Mutating a minibinder against transcription elongation factor GreA

The target is transcription elongation factor GreA from Bacteria candidate phyla.

Target sequence: MIDDNEILFTKEGLAKLQKEYDDLVNIQKPQLLQDLANARSLGDLSENAAYSEARRRQSFIEGRIAELSEILKNAKVMKKEKSDKVQLGSKIKVHLDGQEEEFLIVSSDEADLSAGKISKDSPLGRALFGKVIGDQVKVEAPIGKVEYTILEVD

Starting minibinder sequence: SLNDLGRIPRFPPGFSIEQLERYLESYKKKLEAIKDSEDEYDIRRRERLRLVIEGIEEELEKRRNQ

Predicted starting complex, target first:
């Protein structure tokens, strides 16, 4: 392996992380710096609630920027290989109790349940990983055990 | 809880007859499209599709006899 620090992403996932990074750097951090400057003008900084809150936001924003910078520096777009088994990058269709759902298996950094993106490391993702069309997987959910049947793996 | 790759999958009661018939038709079309391929991916997919098709046909037959 040429570089074992590389992190594999779908094209869409990498674009999303890049957009979050750009928003933090170009929009949120400048607003935070303005908020800090405004709070500083109010006097005693040690007892200034607005200043304290802005400093907590600063720590979070700067931490997230640093995290995303490292991820993006090492990121590589994964080319999807043909596979009959569920793997990272697989788009799958499943059946649960008369309903059909589609999922995309992604890295934990790309997870977004509202968009159907399931981390390969989540309970559902782990149960689906390596499975083929027709396989049935049982997953424990807050409402009890549910059983998915895999209809398609693309 | 575990389907063997070489075993016929079962289709529990949550599948409607209409869903099973739709899936069956779709899987048969996919199988026909790759029936003569010597590509390693298509060989494995063909083998799995045959088992899935058999599983659906068995379930449909079971329901017809109820």

All structures and binding changes here are computed predictions, and none has been checked by measurement.

Is the R7Y/K30Y candidate predicted to bind the target worse than the starting design?

Result: No, it is predicted to bind better. In a binder loop, Arg7 has no lasting partner, whereas Tyr7 lies against target Asp135 and hydrogen bonds to it. On helix 1, Lys30 gives up a salt bridge to target Glu152, and Tyr30 finds no steady replacement. Binder Arg45 also gains contact with target Ile133 and a hydrogen bond to the backbone of target Val153. The new contacts plausibly outweigh the lost charge pair, though neither mutation is tested alone. Both carry forward into the parent, the best design so far.

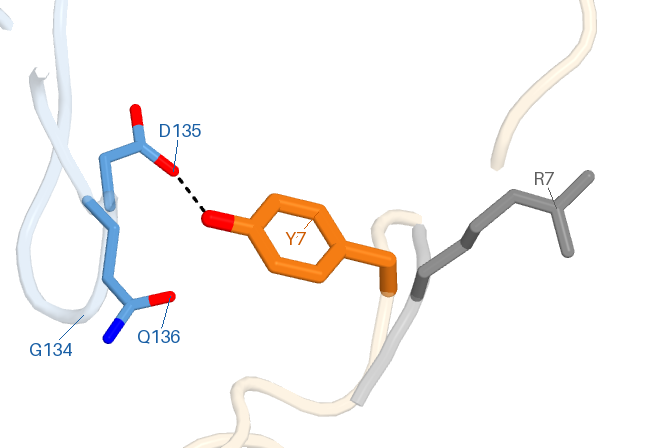
R7Y is shown near target Gly134, Asp135 and Gln136, with the old side chain gray, the new one orange and target residues blue. Only one of the repeated predictions is pictured each time, with dashes for its possible hydrogen bonds; some don't hold up in repeat predictions, and the text doesn't count them.

In the computational model, does Y7K/R45T tighten or loosen the complex?

Result: It loosens the modelled complex greatly. Binder Lys7 loses the tyrosine's hold on target Asp135, despite its complementary charge. On helix 2, Thr45 only grazes target Asp84, where Arg45 reaches target Ile133 and the Val153 backbone. Threonine is probably too short to span that distance, but either loss could account for the decline. The parent stays.

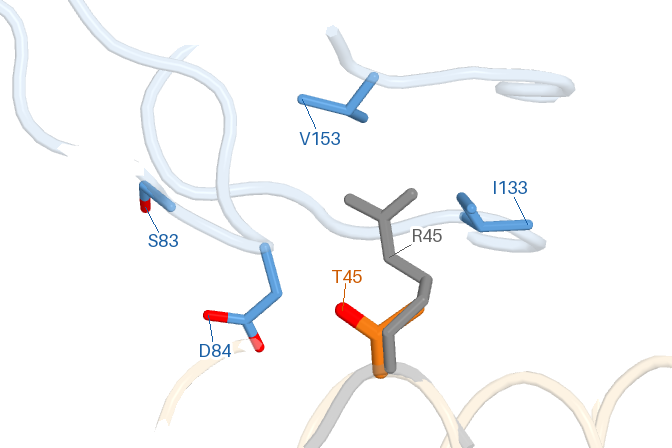
R45T is shown with target Ser83, Asp84, Ile133 and Val153.

Would R22K make the binder better?

Result: Probably not; predicted binding is about the same as the parent's. At this helix 1 position, arginine and lysine both form a salt bridge with target Glu100, which suggests that either positive group serves. The parent keeps Arg22.

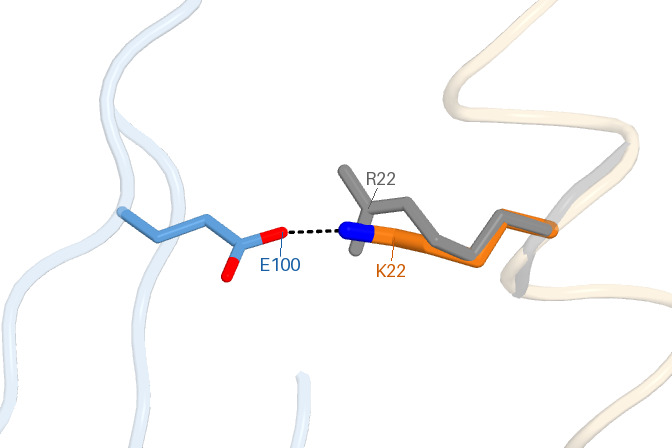
R22K is shown beside target Glu100.

What happens to binding when the binder carries V52A?

Result: Binding is predicted to deteriorate sharply. Val52, on binder helix 2, rests against target Ile133, and with alanine there the binder cannot be placed reliably on the target. Removing valine's two methyl groups probably leaves a gap at an important hydrophobic contact. The mutation is dropped.

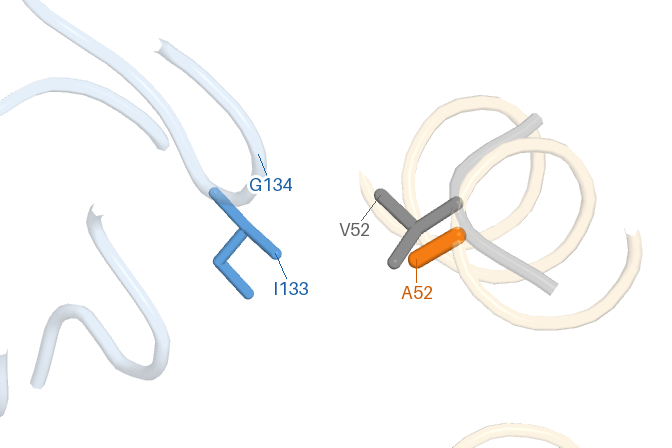
V52A is shown with target Ile133 and Gly134.

Relative to the parent, would Q19R/R44K be expected to raise or lower binding?

Result: It is expected to lower binding a great deal. In the parent, Gln19 on helix 1 hydrogen bonds to target His95 and the Gly98 backbone, while Arg44 on helix 2 forms a salt bridge with target Asp84. The candidate has no dependable bound structure. Arginine is longer than glutamine and its side chain cannot accept a hydrogen bond, so it may fit poorly, but its effect cannot be separated from that of Lys44. Neither is kept.

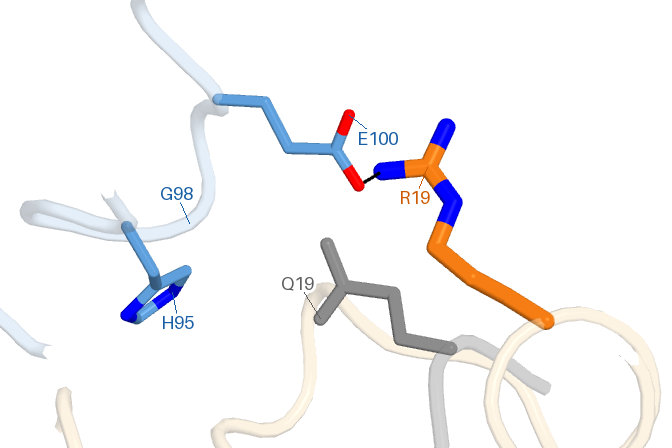
Q19R is shown with target His95, Gly98 and Glu100.

What does R48F do to the interaction with the target?

Result: It loosens the predicted interaction severely. Arg48, on binder helix 2, lies along target Val132 and Ile133, hydrogen bonds to the Ile133 backbone and pairs with the charge of target Asp135. With phenylalanine, no convincing complex emerges. The ring offers hydrophobic surface but neither charge nor hydrogen bond donors, so this site appears to need arginine's polar tip as well as its long stem. The parent is unchanged.

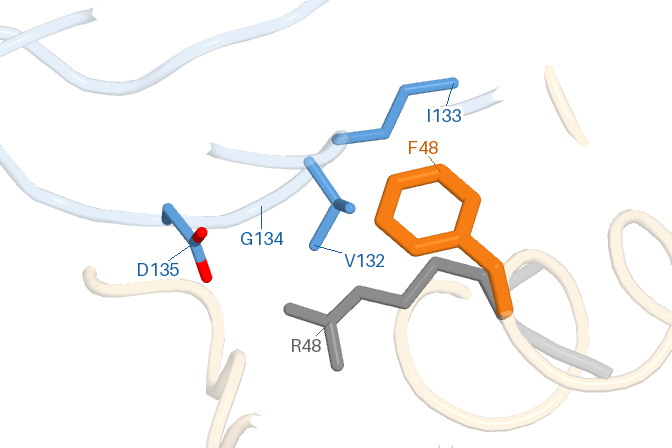
R48F, laid onto the parent's pose, is shown with target Val132, Ile133, Gly134 and Asp135.

Is the Q19E/D42W candidate predicted to bind worse than the parent?

Result: Yes, it is predicted to be far worse, and its position on the target is uncertain. Glutamate keeps the shape of binder Gln19 but lacks the amide donor, which may upset the hydrogen bonds to target His95 and Gly98. On helix 2, Asp42 only brushes target Lys82, and tryptophan there adds bulk while removing a complementary charge. Either mutation could be responsible, and both are discarded.

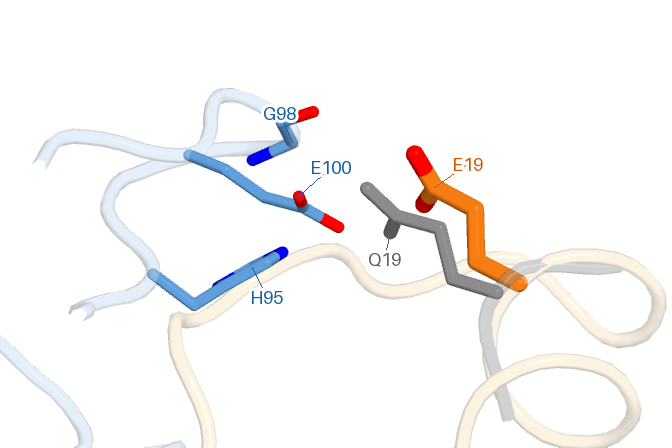
Q19E, laid onto the parent's pose, is shown with target His95, Gly98 and Glu100.

Does Y7I/Y27F tighten or loosen the modelled complex?

Result: It loosens the modelled complex markedly, leaving no trustworthy arrangement to inspect. Isoleucine cannot reproduce the hydrogen bond from binder Tyr7 to target Asp135. On helix 1, Tyr27 sits against target Ile133 and hydrogen bonds to the Leu151 backbone, and phenylalanine retains only its ring. The missing hydroxyls are a plausible cause, although their separate contributions are unknown. Both tyrosines stay.

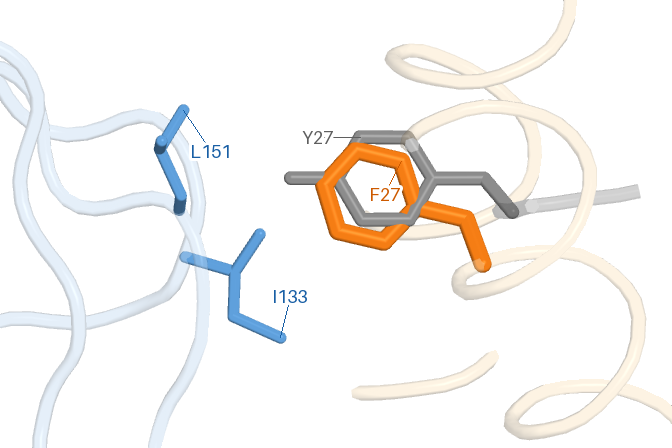
Y27F is shown with target Ile133 and Leu151.

Would Y23F make the binder better?

Result: Probably not; predicted binding is far worse. Tyr23, on binder helix 1, nestles against target Glu100 and Leu151 and hydrogen bonds to Glu100. Only the hydroxyl is removed, yet the candidate no longer settles into a clear binding position. This points to the bond with target Glu100 as an important anchor, and Tyr23 is retained.

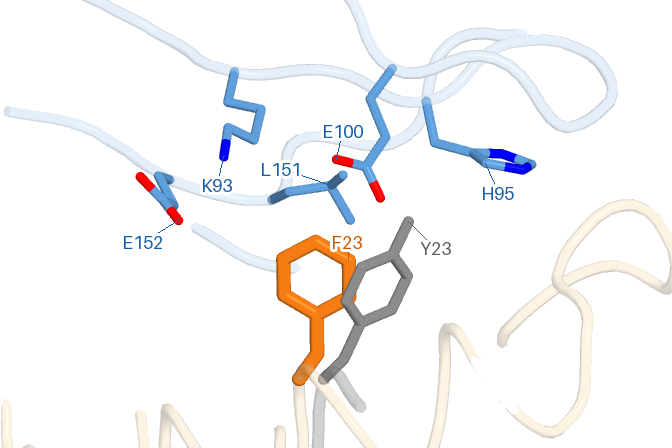
Y23F is shown with target Lys93, His95, Glu100, Leu151 and Glu152.

What happens to binding when the binder carries Y41S?

Result: Binding is predicted to improve. Tyr41, on binder helix 2, spreads across the target loop of Lys82, Ser83 and Asp84, while the smaller serine touches only Ser83. Nearby, binder Arg45 now lies against target Asp84 and hydrogen bonds to its backbone. Removing the ring may give that arginine room to approach the loop, so a residue's own contacts need not reflect its worth. Y41S joins the parent.

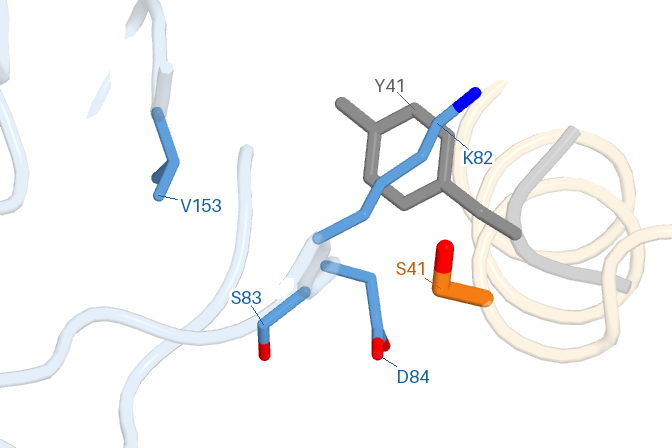
Y41S is shown with target Lys82, Ser83, Asp84 and Val153.

Relative to the parent, would R10D/P12R be expected to raise or lower binding?

Result: It is expected to lower binding substantially. In the parent's loop, Arg10 makes a backbone hydrogen bond to target Gln136, which binder Pro12 just skims. The candidate yields no reliable complex, and the old contacts do not readily explain why, since aspartate has the same backbone groups. The charge reversal or the loss of proline's rigidity might reshape the loop. Neither mutation is kept.

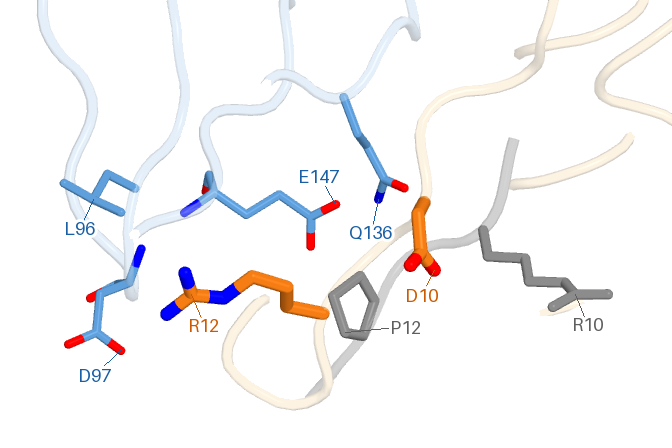
R10D/P12R, laid onto the parent's pose, is shown with target Leu96, Asp97, Gln136 and Glu147.

What does F15L/R44K do to the interaction with the target?

Result: It weakens the predicted interaction greatly. In the binder loop, Phe15 covers target His95 and Thr149, but leucine reaches only His95. On helix 2, Lys44 still touches target Asp84 but lacks arginine's salt bridge. Elsewhere, binder Gln19 loses its hydrogen bonds to target His95 and Gly98, and binder Gly14 loses its backbone bond to Gly98. A new contact between binder Ser41 and target Lys82 apparently does not compensate. These conservative swaps seem to disturb their surroundings, though neither can be singled out, and both are dropped.

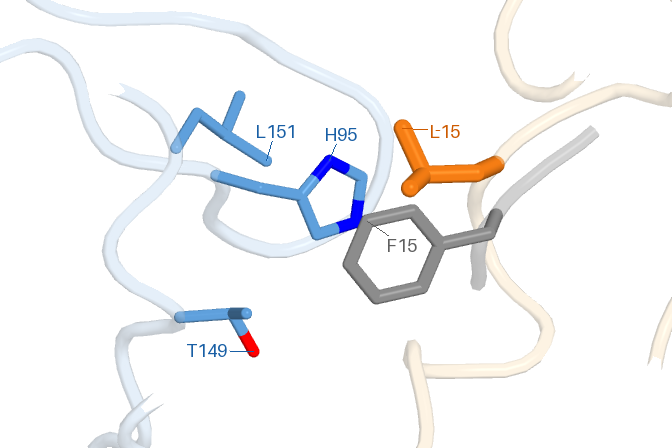
F15L is shown with target His95, Thr149 and Leu151.

Is the P9Y candidate predicted to bind worse than the parent?

Result: Yes, its predicted binding is much worse. Like Pro9 in the binder loop, Tyr9 rests on target Gly134, and it adds hydrogen bonds to that residue's backbone and to target Gln136. Binder Phe15 also gains contact with target Leu151. However, binder Val52 leaves target Ile133, and the hydrogen bonds from binder Gln19 to target His95 and from binder Gly14 to target Gly98 disappear. Accommodating the ring may shift the binder, buying local contacts at the expense of distant ones. Pro9 stays.

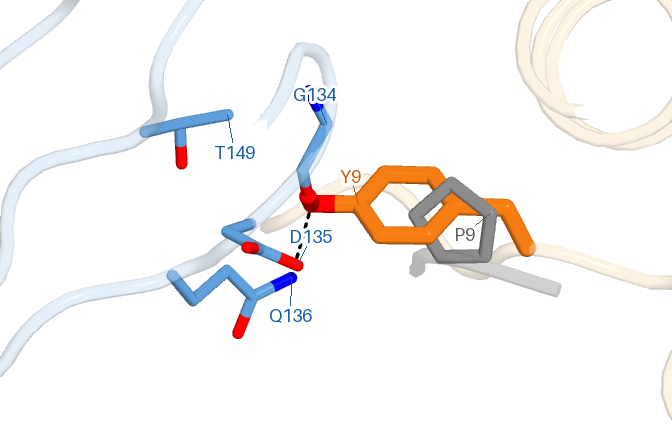
P9Y is shown with target Gly134, Asp135, Gln136 and Thr149.

In the computational model, does G14S/R22K tighten or loosen the complex?

Result: It tightens the modelled complex. In the binder loop, Gly14's backbone hydrogen bonds to target His95 and Gly98 give way to contact between Ser14 and target Asp97. Binder Lys22 preserves the salt bridge to target Glu100. Because R22K alone is neutral in an earlier parent, serine is the likelier source of the gain. The contacts do not fully explain it, but replacing flexible glycine may steady the loop. Both mutations carry forward.

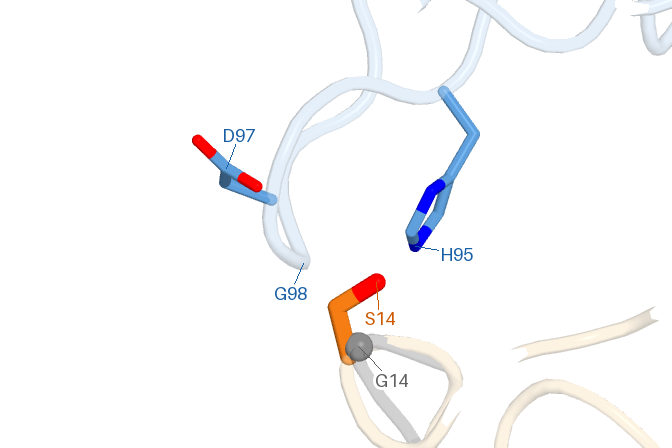
G14S is shown with target His95, Asp97 and Gly98.

Would R45D make the binder better?

Result: Probably not; computed binding is far worse. In the parent, Arg45 on helix 2 hydrogen bonds to the backbones of target Asp84 and Val153 and leans on target Asp84 and Ile133. With aspartate, the model finds no secure placement. The short acidic side chain cannot donate those bonds and is probably repelled by target Asp84. Arg45 is retained.

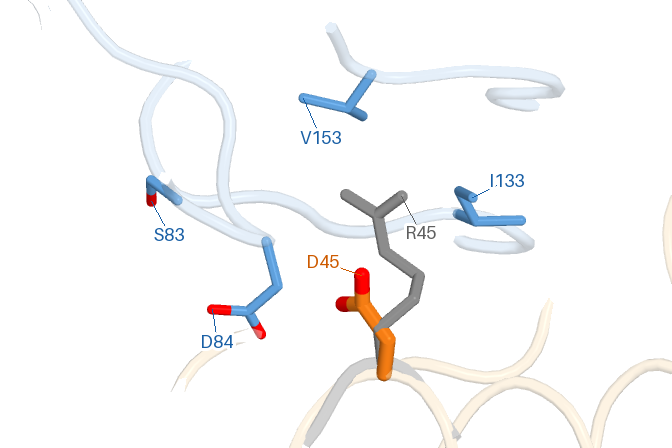
R45D, laid onto the parent's pose, is shown with target Ser83, Asp84, Ile133 and Val153.

What happens to binding when the binder carries R10F/F15G?

Result: Binding is predicted to fall steeply, and the bound arrangement is unresolved. Glycine removes the ring that binder Phe15 sets against target His95 and Thr149, and may make the loop floppier. Phenylalanine could in principle keep binder Arg10's backbone bond to target Gln136, but it removes a charge. The two effects cannot be separated, and the parent stands.

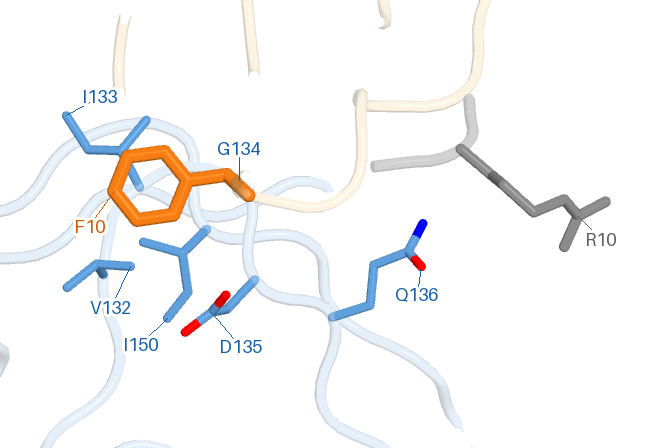
R10F, laid onto the parent's pose, is shown with target Val132 through Gln136 and Ile150.

The best design overall carries R7Y/G14S/R22K/K30Y/Y41S. It is predicted to bind far better than the starting design, and its interface is modelled with confidence.

Final sequence: SLNDLGYIPRFPPSFSIEQLEKYLESYKKYLEAIKDSEDESDIRRRERLRLVIEGIEEELEKRRNQ

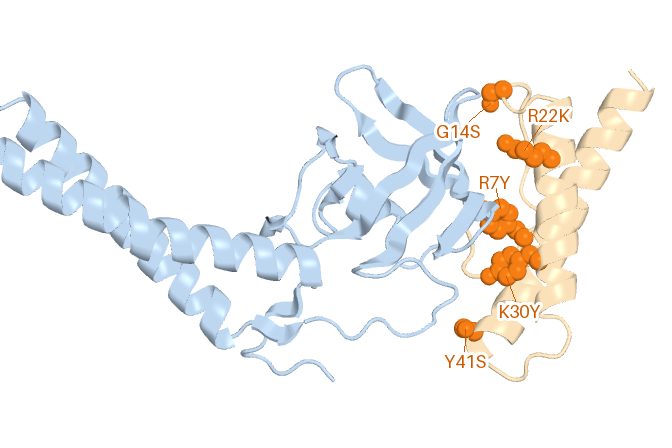
The whole final complex is shown with the target pale blue, the binder pale orange and the side chains that differ from the start as orange spheres.

What does this target want from a binder?

The predictions favor hydrophobic cover for target Ile133, surrounded by well-placed polar groups. Binder Val52 and Tyr27 supply that cover. On helix 2, arginines at 44, 45 and 48 suit target Asp84, Asp135 and nearby backbone groups, alongside a small serine at 41. On helix 1, the favored residues are Tyr23, with its hydroxyl on target Glu100, either lysine or arginine at 22, and Gln19 facing target His95 and Gly98. The binder loop does best with Tyr7, Pro9, Arg10, Ser14 and Phe15. Support for binder positions 7, 10, 14, 15, 19, 27 and 44 comes only from paired mutations and is less certain.

The predictions disfavor shrinking binder Val52, removing the Tyr23 hydroxyl, making position 45 acidic, trading Arg48 for a nonpolar ring, or putting a bulky tyrosine in place of Pro9. They suggest judging each mutation by its effect across the interface, because extra contacts at one position can cost more valuable ones elsewhere.